Shaping a minibinder to the helical face of Gp29

A surface that mixes charged and greasy side chains poses a chemical problem: a binder has to cover the hydrophobic patches without stranding polar groups or crowding like charges together. Gp29, a protein from an unclassified Caudoviricetes virus, presented such a surface, with arginines and glutamates scattered among nonpolar residues along its helices.

The target sequence, possibly a single domain of the protein: MDSFERRAYTVQDYRDEIELLENRLRCRQDTSTTAHMNINIIGNAQVTRINKYDELKDRNSLINIIDFKTLKRRKKEIENAESFLLTEKQALLDFDAETTQLEKDLDNLRNEYETYLDAVYRKESEDYFRL

The starting 71-residue minibinder: DDEIDIAIALAKHVYKTLKIAEKLAKSGKSNPEDQIDELKFVLRNFRYAQKFNKDFSDDVKEDKAKRFFYV

The predicted pose of the binder on its target:
């Protein structure tokens, strides 16, 4: 909803909408933190998995210790995780950009609320002094 | 032990994801479409964490069962 649609808002309507945006931003910030942590966990474990895969591949070239199908499966797991990390890093950037826009929307709503309160105060002052 | 630390971190991720979903449900004043998009993002990350943990755990078990000594 934009400022044009808020012309009939009361004080409570503004407070409710501000609280809604504040709660949504907190949830998005928590979600972003969790997603960053998940990407870091997978990334760190991926380094370990790649190192282990390289070790097994080198051992297998000298001594046929592990079958070729197992090496192929592990390589596929590594490739799938790399694809996920690439996609999710971009998706997280996009998600955080949306959160930044919502922060701007909240700032704009707060400024609109302050302007509204000033107008209410001015009218109450005018009414008081007429009486 | 790295495997245990990873499993604990993924369990904490699942817990935080569920707490976020609870906050969204309790807000009561959310735009439903916005909430759905946030939940979809959270659930996608949760699904990948579950799959990754299973694949990683299976690989660790396989390594332990197939102890190989490189000369």
């Amino acid at each position: 909803m934009d400022s044009f649609e808020r012309r009939a808002y009361t004080v409570q309507d503004y407070r409710d909408e501000i609280e809604l945006l504040e709660n949504r931003l907190r949830c998005r910030q928590d979600t972003s933190t969790t997603a960053h942590m998940n990407i870091n966990i997978i990334g760190n474990a991926q380094v370990t998995r790649i190192n282990k895969y390289d070790e097994l591949k080198d051992r297998n070239s000298l001594i046929n210790i592990i079958d070729f199908k197992t090496l192929k499966r592990r390589k596929k797991e590594i490739e799938n995780a790399e694809s996920f990390l690439l996609t999710e890093k971009q998706a997280l950037l996009d998600f955080d950009a949306e959160t930044t826009q919502l922060e701007k929307d909240l700032d704009n709503l707060r400024n609109e609320y302050e302007t509204y309160l000033d107008a209410v105060y001015r009218k109450e002052s005018e009414d008081y002094f007429r009486l | 032990d790295d495997e245990i630390d990873i499993a604990i971190a993924l369990a904490k991720h699942v817990y935080k994801t569920l707490k976020i979903a609870e906050k969204l449900a309790k807000s009561g004043k959310s735009n439903p479409e916005d909430q759905i998009d946030e939940l979809k993002f959270v659930l996608r990350n949760f699904r990948y964490a579950q799959k990754f943990n299973k694949d990683f755990s299976d690989d660790v078990k396989e390594d332990k069962a197939k102890r190989f000594f490189y000369v």

Every structure and outcome described here came from prediction, and none was measured.

The binder began with two helices against the target. The second made most of the contacts, through aromatic residues at positions 41, 48 and 52 and an acidic stretch from Asp55 to Asp63. Each variant was built on the working design, the best one so far, and compared with it. All replacements were in the binder.

The first variant put lysine in place of Glu62, and it ranked lower. The glutamate had formed salt bridges with the target's Arg73 and Arg74. With lysine, the complex could not be modelled with confidence, so no new contacts could be read. Facing those arginines with another positive charge probably turned attraction into repulsion.

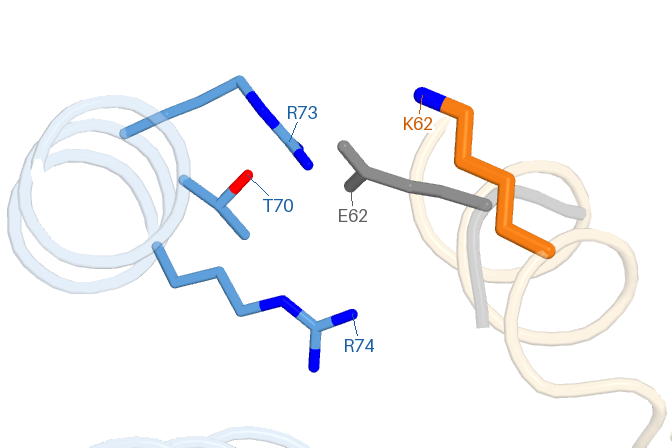
Lysine in place of Glu62 near the target's Thr70, Arg73 and Arg74, with the old side chain gray, the new one orange and target residues blue. Dashes in these pictures mark polar contacts in a single prediction; a bond that most other predictions lack is treated as absent in the text.

Asparagine in place of Asp63 was a predicted loss. The aspartate had rested against the target's Lys52 and paired with Arg74, whereas the variant had no reliable placement. Asparagine has nearly the same shape but is neutral, which suggested that the charge itself mattered.

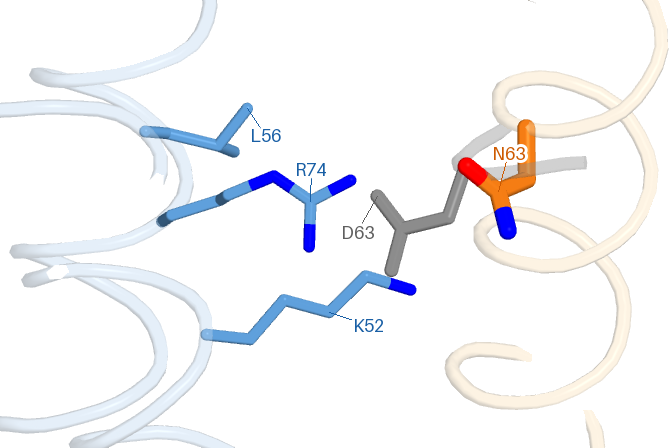
Asparagine in place of Asp63, with the target's Lys52, Leu56 and Arg74.

Asparagine in place of Leu24, threonine in place of Ala49 and tyrosine in place of Asp59 were together computed to be unfavorable, and the binding mode became uncertain. Leu24 had made no consistent target contact, and Ala49 had only grazed the target's Asn38. Asp59 had bridged to Arg49 and Arg73 and made a backbone hydrogen bond to Arg74. Removing its charge was a plausible cause, though the replacements were not tested separately.

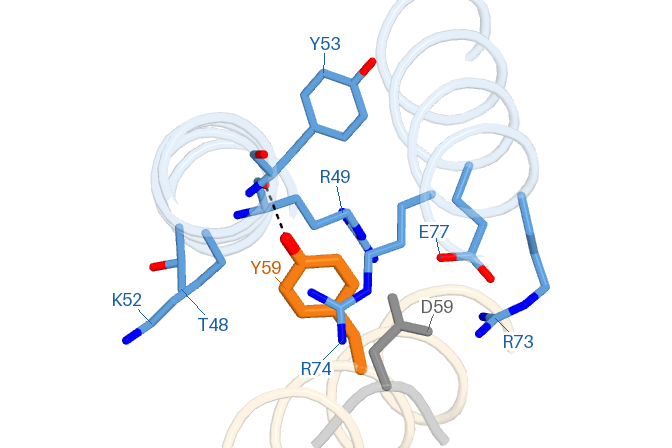
Tyrosine in place of Asp59, among target residues including Arg49, Arg73, Arg74 and Glu77.

A variant with valine in place of Ala9, arginine in place of His13 and tyrosine in place of Phe52 ranked lower. Ala9 had brushed the target's Met37, His13 had leaned on Thr34, and Phe52 had nestled among Ile42, Ala45, Arg49 and Ala81. Each replacement added bulk, but without a trustworthy model of the complex none could be singled out.

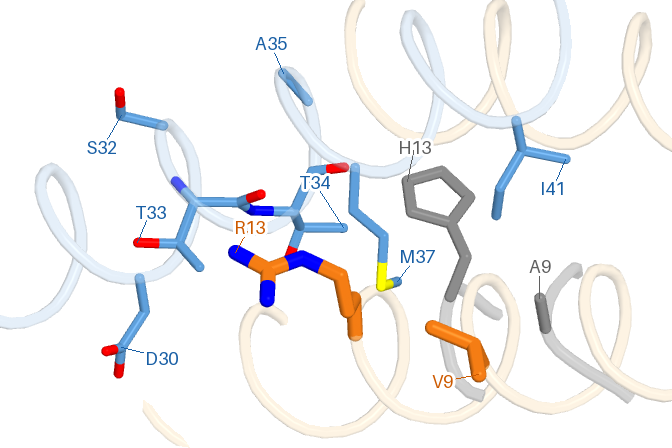
Arginine in place of His13 and valine in place of Ala9, overlaid on the earlier pose near the target's Asp30, Thr34, Met37 and Ile41.

Alanine in place of Glu62 gave a predicted loss and left the binder without a dependable position. Alanine could neither pair with the target's Arg73 and Arg74 nor repel them. Repulsion therefore seemed an incomplete account of the lysine result, since both variants had given up the glutamate's salt bridges.

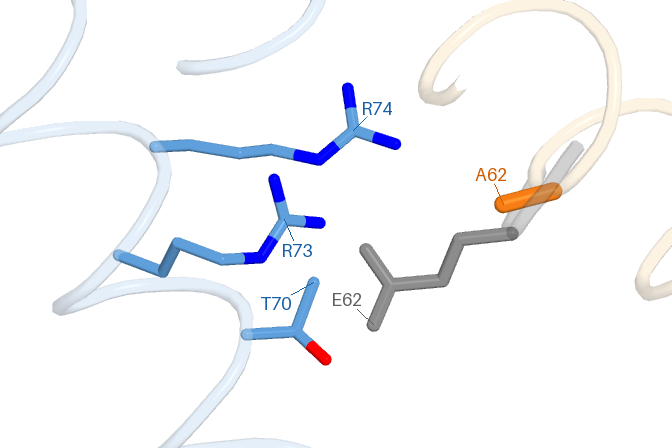
Alanine in place of Glu62, beside the target's Thr70, Arg73 and Arg74.

Tyrosine in place of Phe52, this time alone, was computed to be unfavorable. No credible arrangement emerged to succeed the phenylalanine's fit against the target's Ile42, Ala45, Arg49 and Ala81. Tyrosine adds only a hydroxyl, which may have lacked room or a hydrogen-bonding partner in this largely nonpolar spot.

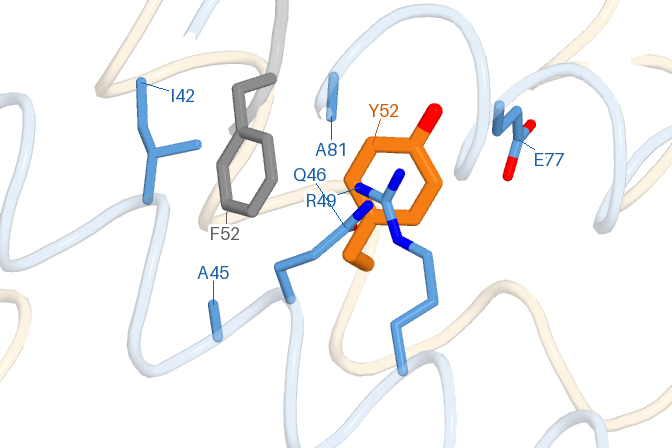
Tyrosine in place of Phe52, overlaid on the earlier pose among target residues including Ile42, Ala45, Arg49 and Ala81.

With glutamine in place of Ile20, the ranking was essentially unchanged. Isoleucine had skimmed the target's Cys27, and glutamine lay just as lightly against Cys27, Asp30 and Thr31. Such loose contact apparently tolerated either polarity. The starting sequence remained the working design.

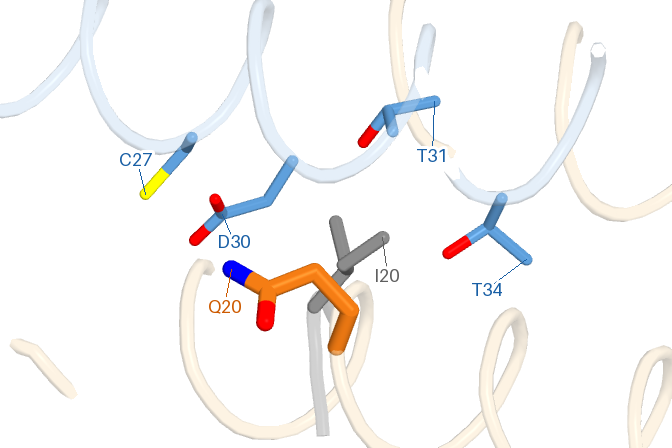
Glutamine in place of Ile20, near the target's Cys27, Asp30, Thr31 and Thr34.

Tyrosine in place of Phe56 brought a predicted gain. The phenylalanine had only just reached the target's Ala45 and Arg49, while the tyrosine settled against Ala45. Elsewhere, the binder's Glu38 picked up contact with the target's Arg24. Closer packing may have helped, and a loosely held ring presumably had more room for a hydroxyl than the ring at position 52. This variant became the working design.

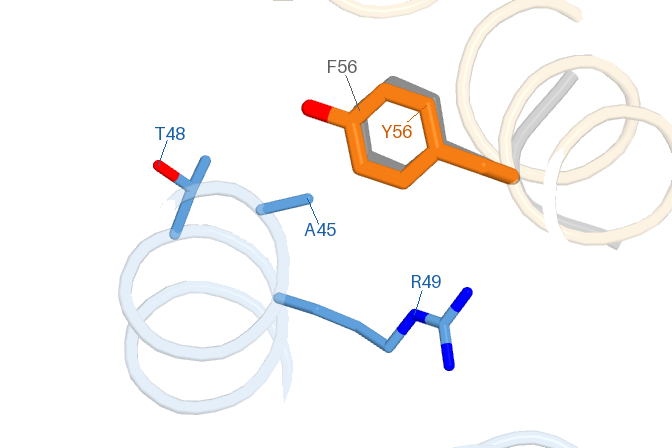
Tyrosine in place of Phe56, with the target's Ala45, Thr48 and Arg49.

Glutamate in place of Asp55 ranked about level with it. The longer side chain reached a salt bridge with the target's Arg49 but, like the aspartate, stayed against the negatively charged Glu77. Binder residues 13, 20 and 70 also gained contacts. The contacts did not explain why these additions brought no advantage, and Asp55 was kept.

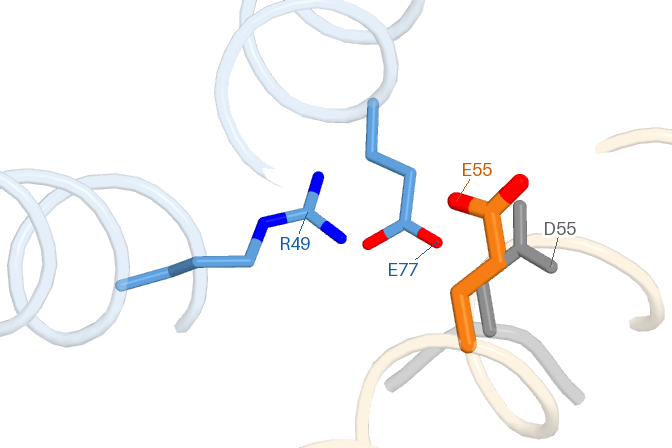
Glutamate in place of Asp55, near the target's Arg49 and Glu77.

Combining asparagine in place of Phe41, leucine in place of Phe52 and asparagine in place of Tyr56 produced a large predicted loss. Phe41 had covered a patch formed by the target's Thr31, Ala35, Ala91, Leu92 and Phe95, and the other rings had packed around Ala45. The variant could not be placed convincingly. Smaller side chains probably left hydrophobic surface uncovered, although each replacement's share was unknown.

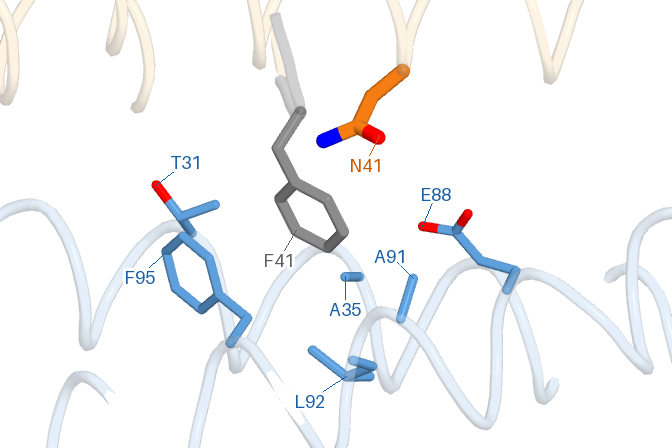
Asparagine in place of Phe41, overlaid on the earlier pose among target residues including Thr31, Ala35, Leu92 and Phe95.

Tyrosine in place of Phe52 was then tried on the design carrying Tyr56, and it ranked far lower. Again, the packing around the target's Ile42 and Ala45 gave way to an unreliable model. The same direction in both backgrounds strengthened the inference that this spot disfavored the hydroxyl.

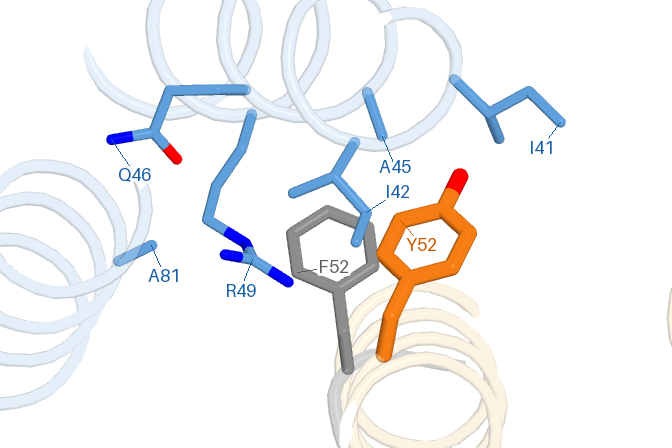
Tyrosine in place of Phe52, with target residues including Ile41, Ile42, Ala45 and Arg49.

Glutamine in place of His13 was computed to be strongly favorable. In the working design, the histidine had lain against the target's Met37 and Ile41. Glutamine instead sat against Asp30 and Thr31, hydrogen bonding to Thr31 and the backbone of Cys27. The binder's Ile6 gained contact with the target's Thr34 and Met37, and its Glu3 with Ile41, while its Asp34 and Glu38 lost their hold on the target's Arg24. The first helix appeared to have reseated, with a flexible amide finding polar partners and an isoleucine covering nonpolar surface. Gln13 was carried forward.

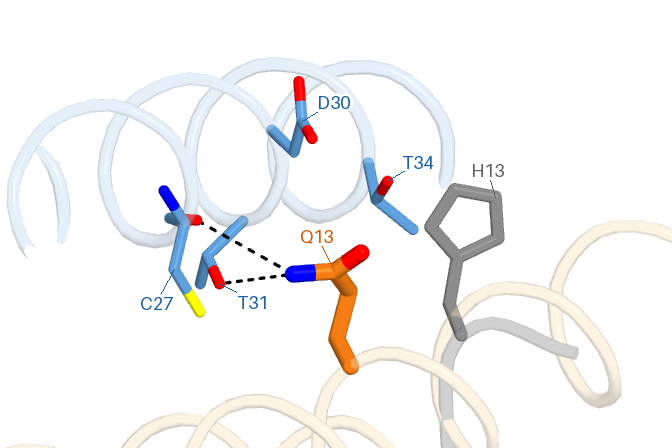
Glutamine in place of His13 near the target's Cys27, Asp30, Thr31 and Thr34, with the old binder overlaid on the new pose.

Asparagine in place of Glu3, valine in place of Ile8 and glutamine in place of Asn45 together ranked higher. Position 3 gave up its contact with the target's Ile41, and position 8 had no steady contact either way. Gln45 kept the asparagine's hydrogen bond to the target's Glu88, added hydrogen bonds with Asn38 and packed against Ala35. Elsewhere, the binder's Ile4 and Glu62 gained packing and Val42 lost it. The longer reach of glutamine was a likely contributor, but it was never isolated. All three replacements entered the working design.

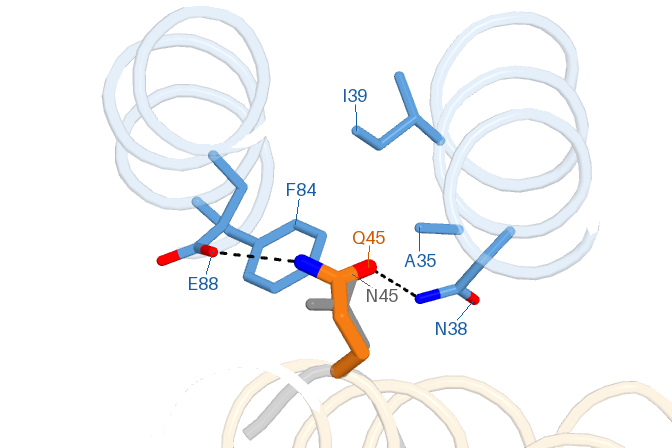
Glutamine in place of Asn45, among target residues including Ala35, Asn38 and Glu88.

A large predicted loss followed from glutamine in place of Tyr48. By now, the tyrosine packed against the target's Ile42, Ala81 and Phe84 and hydrogen bonded to the backbone of Ala81. Glutamine retained only the Phe84 contact, and the binder's Ile4 came away from the target's Met37. The missing ring, the missing bond or both could have been responsible.

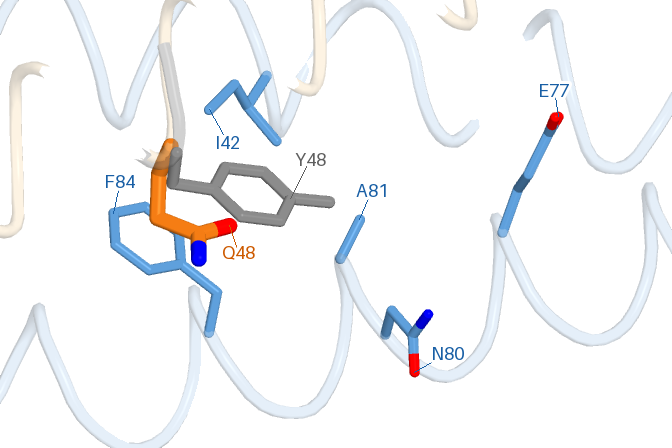
Glutamine in place of Tyr48, with target residues including Ile42, Ala81 and Phe84.

Phenylalanine in place of Tyr48 ranked far lower. The ring still met the target's Ile42, Ala81 and Phe84, but the hydrogen bond disappeared. The binder's Ile4, Ile6 and Leu10 also lost contacts, while Asp34 and Phe52 gained some. Both replacements at position 48 lacked the bond to the target's Ala81, suggesting that the tyrosine hydroxyl helped fix the whole binder's position.

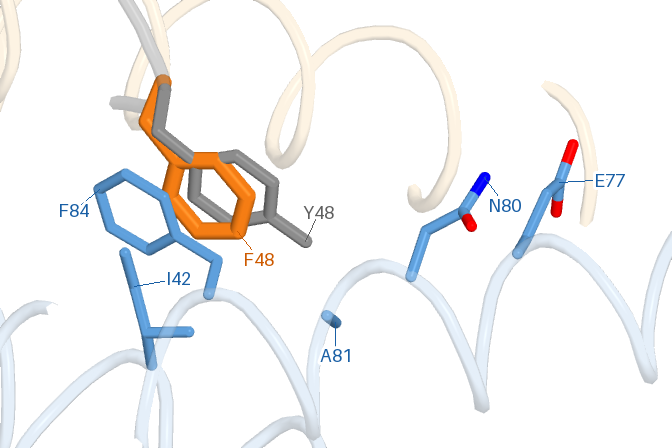
Phenylalanine in place of Tyr48, near target residues including Ile42, Ala81 and Phe84.

Glutamate in place of Asp37 was computed to be roughly neutral. Neither side chain consistently touched the target and the charge was conserved, so Asp37 stayed.

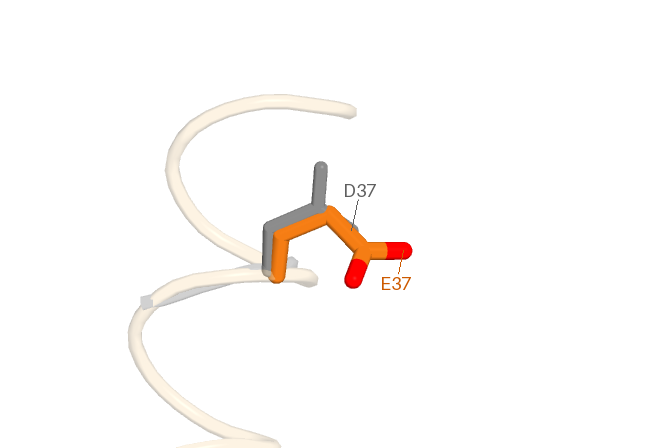
Glutamate in place of Asp37, with no target residue close enough to be drawn.

The best design overall carried Asn3, Val8, Gln13, Gln45 and Tyr56. It ranked far higher than the start, and its interface was predicted with confidence.

Its sequence: DDNIDIAVALAKQVYKTLKIAEKLAKSGKSNPEDQIDELKFVLRQFRYAQKFNKDYSDDVKEDKAKRFFYV

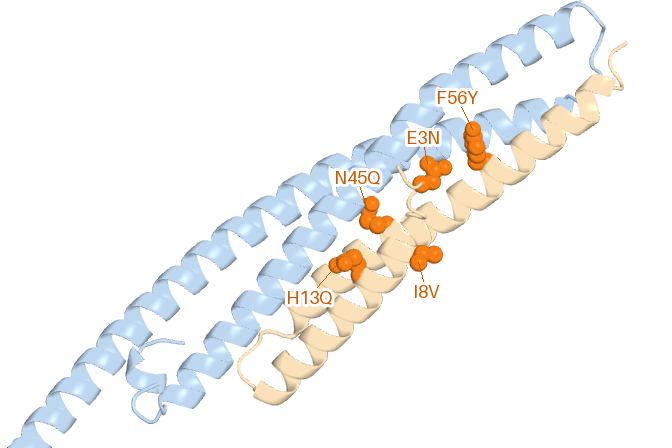
The final complex, with the target pale blue, the binder pale orange and side chains that differ from the start as orange spheres.

The predictions favored a binder that answered each part of Gp29 with matching chemistry. In the first helix, this meant glutamine at position 13 bonding to the target's Cys27 and Thr31, with Ile6 and Leu10 packing around the target's Thr34 and Asn38. In the second, it meant phenylalanine at 52 against the target's Ile42 and Ala45, and tyrosine at 48 reaching the backbone of Ala81. Phe41 on the hydrophobic patch, Gln45 between the target's Asn38 and Glu88, and Asp59 beside its arginines also carried the interface, though they were changed only in combination. Tyrosine was preferred at 56, even though it made no firm contact in the final model. Acidic side chains were favored at 62 and 63, facing the target's Arg73 and Arg74. The predictions argued against removing those charges, stripping out the aromatic rings together, adding a hydroxyl at 52 or taking it away at 48.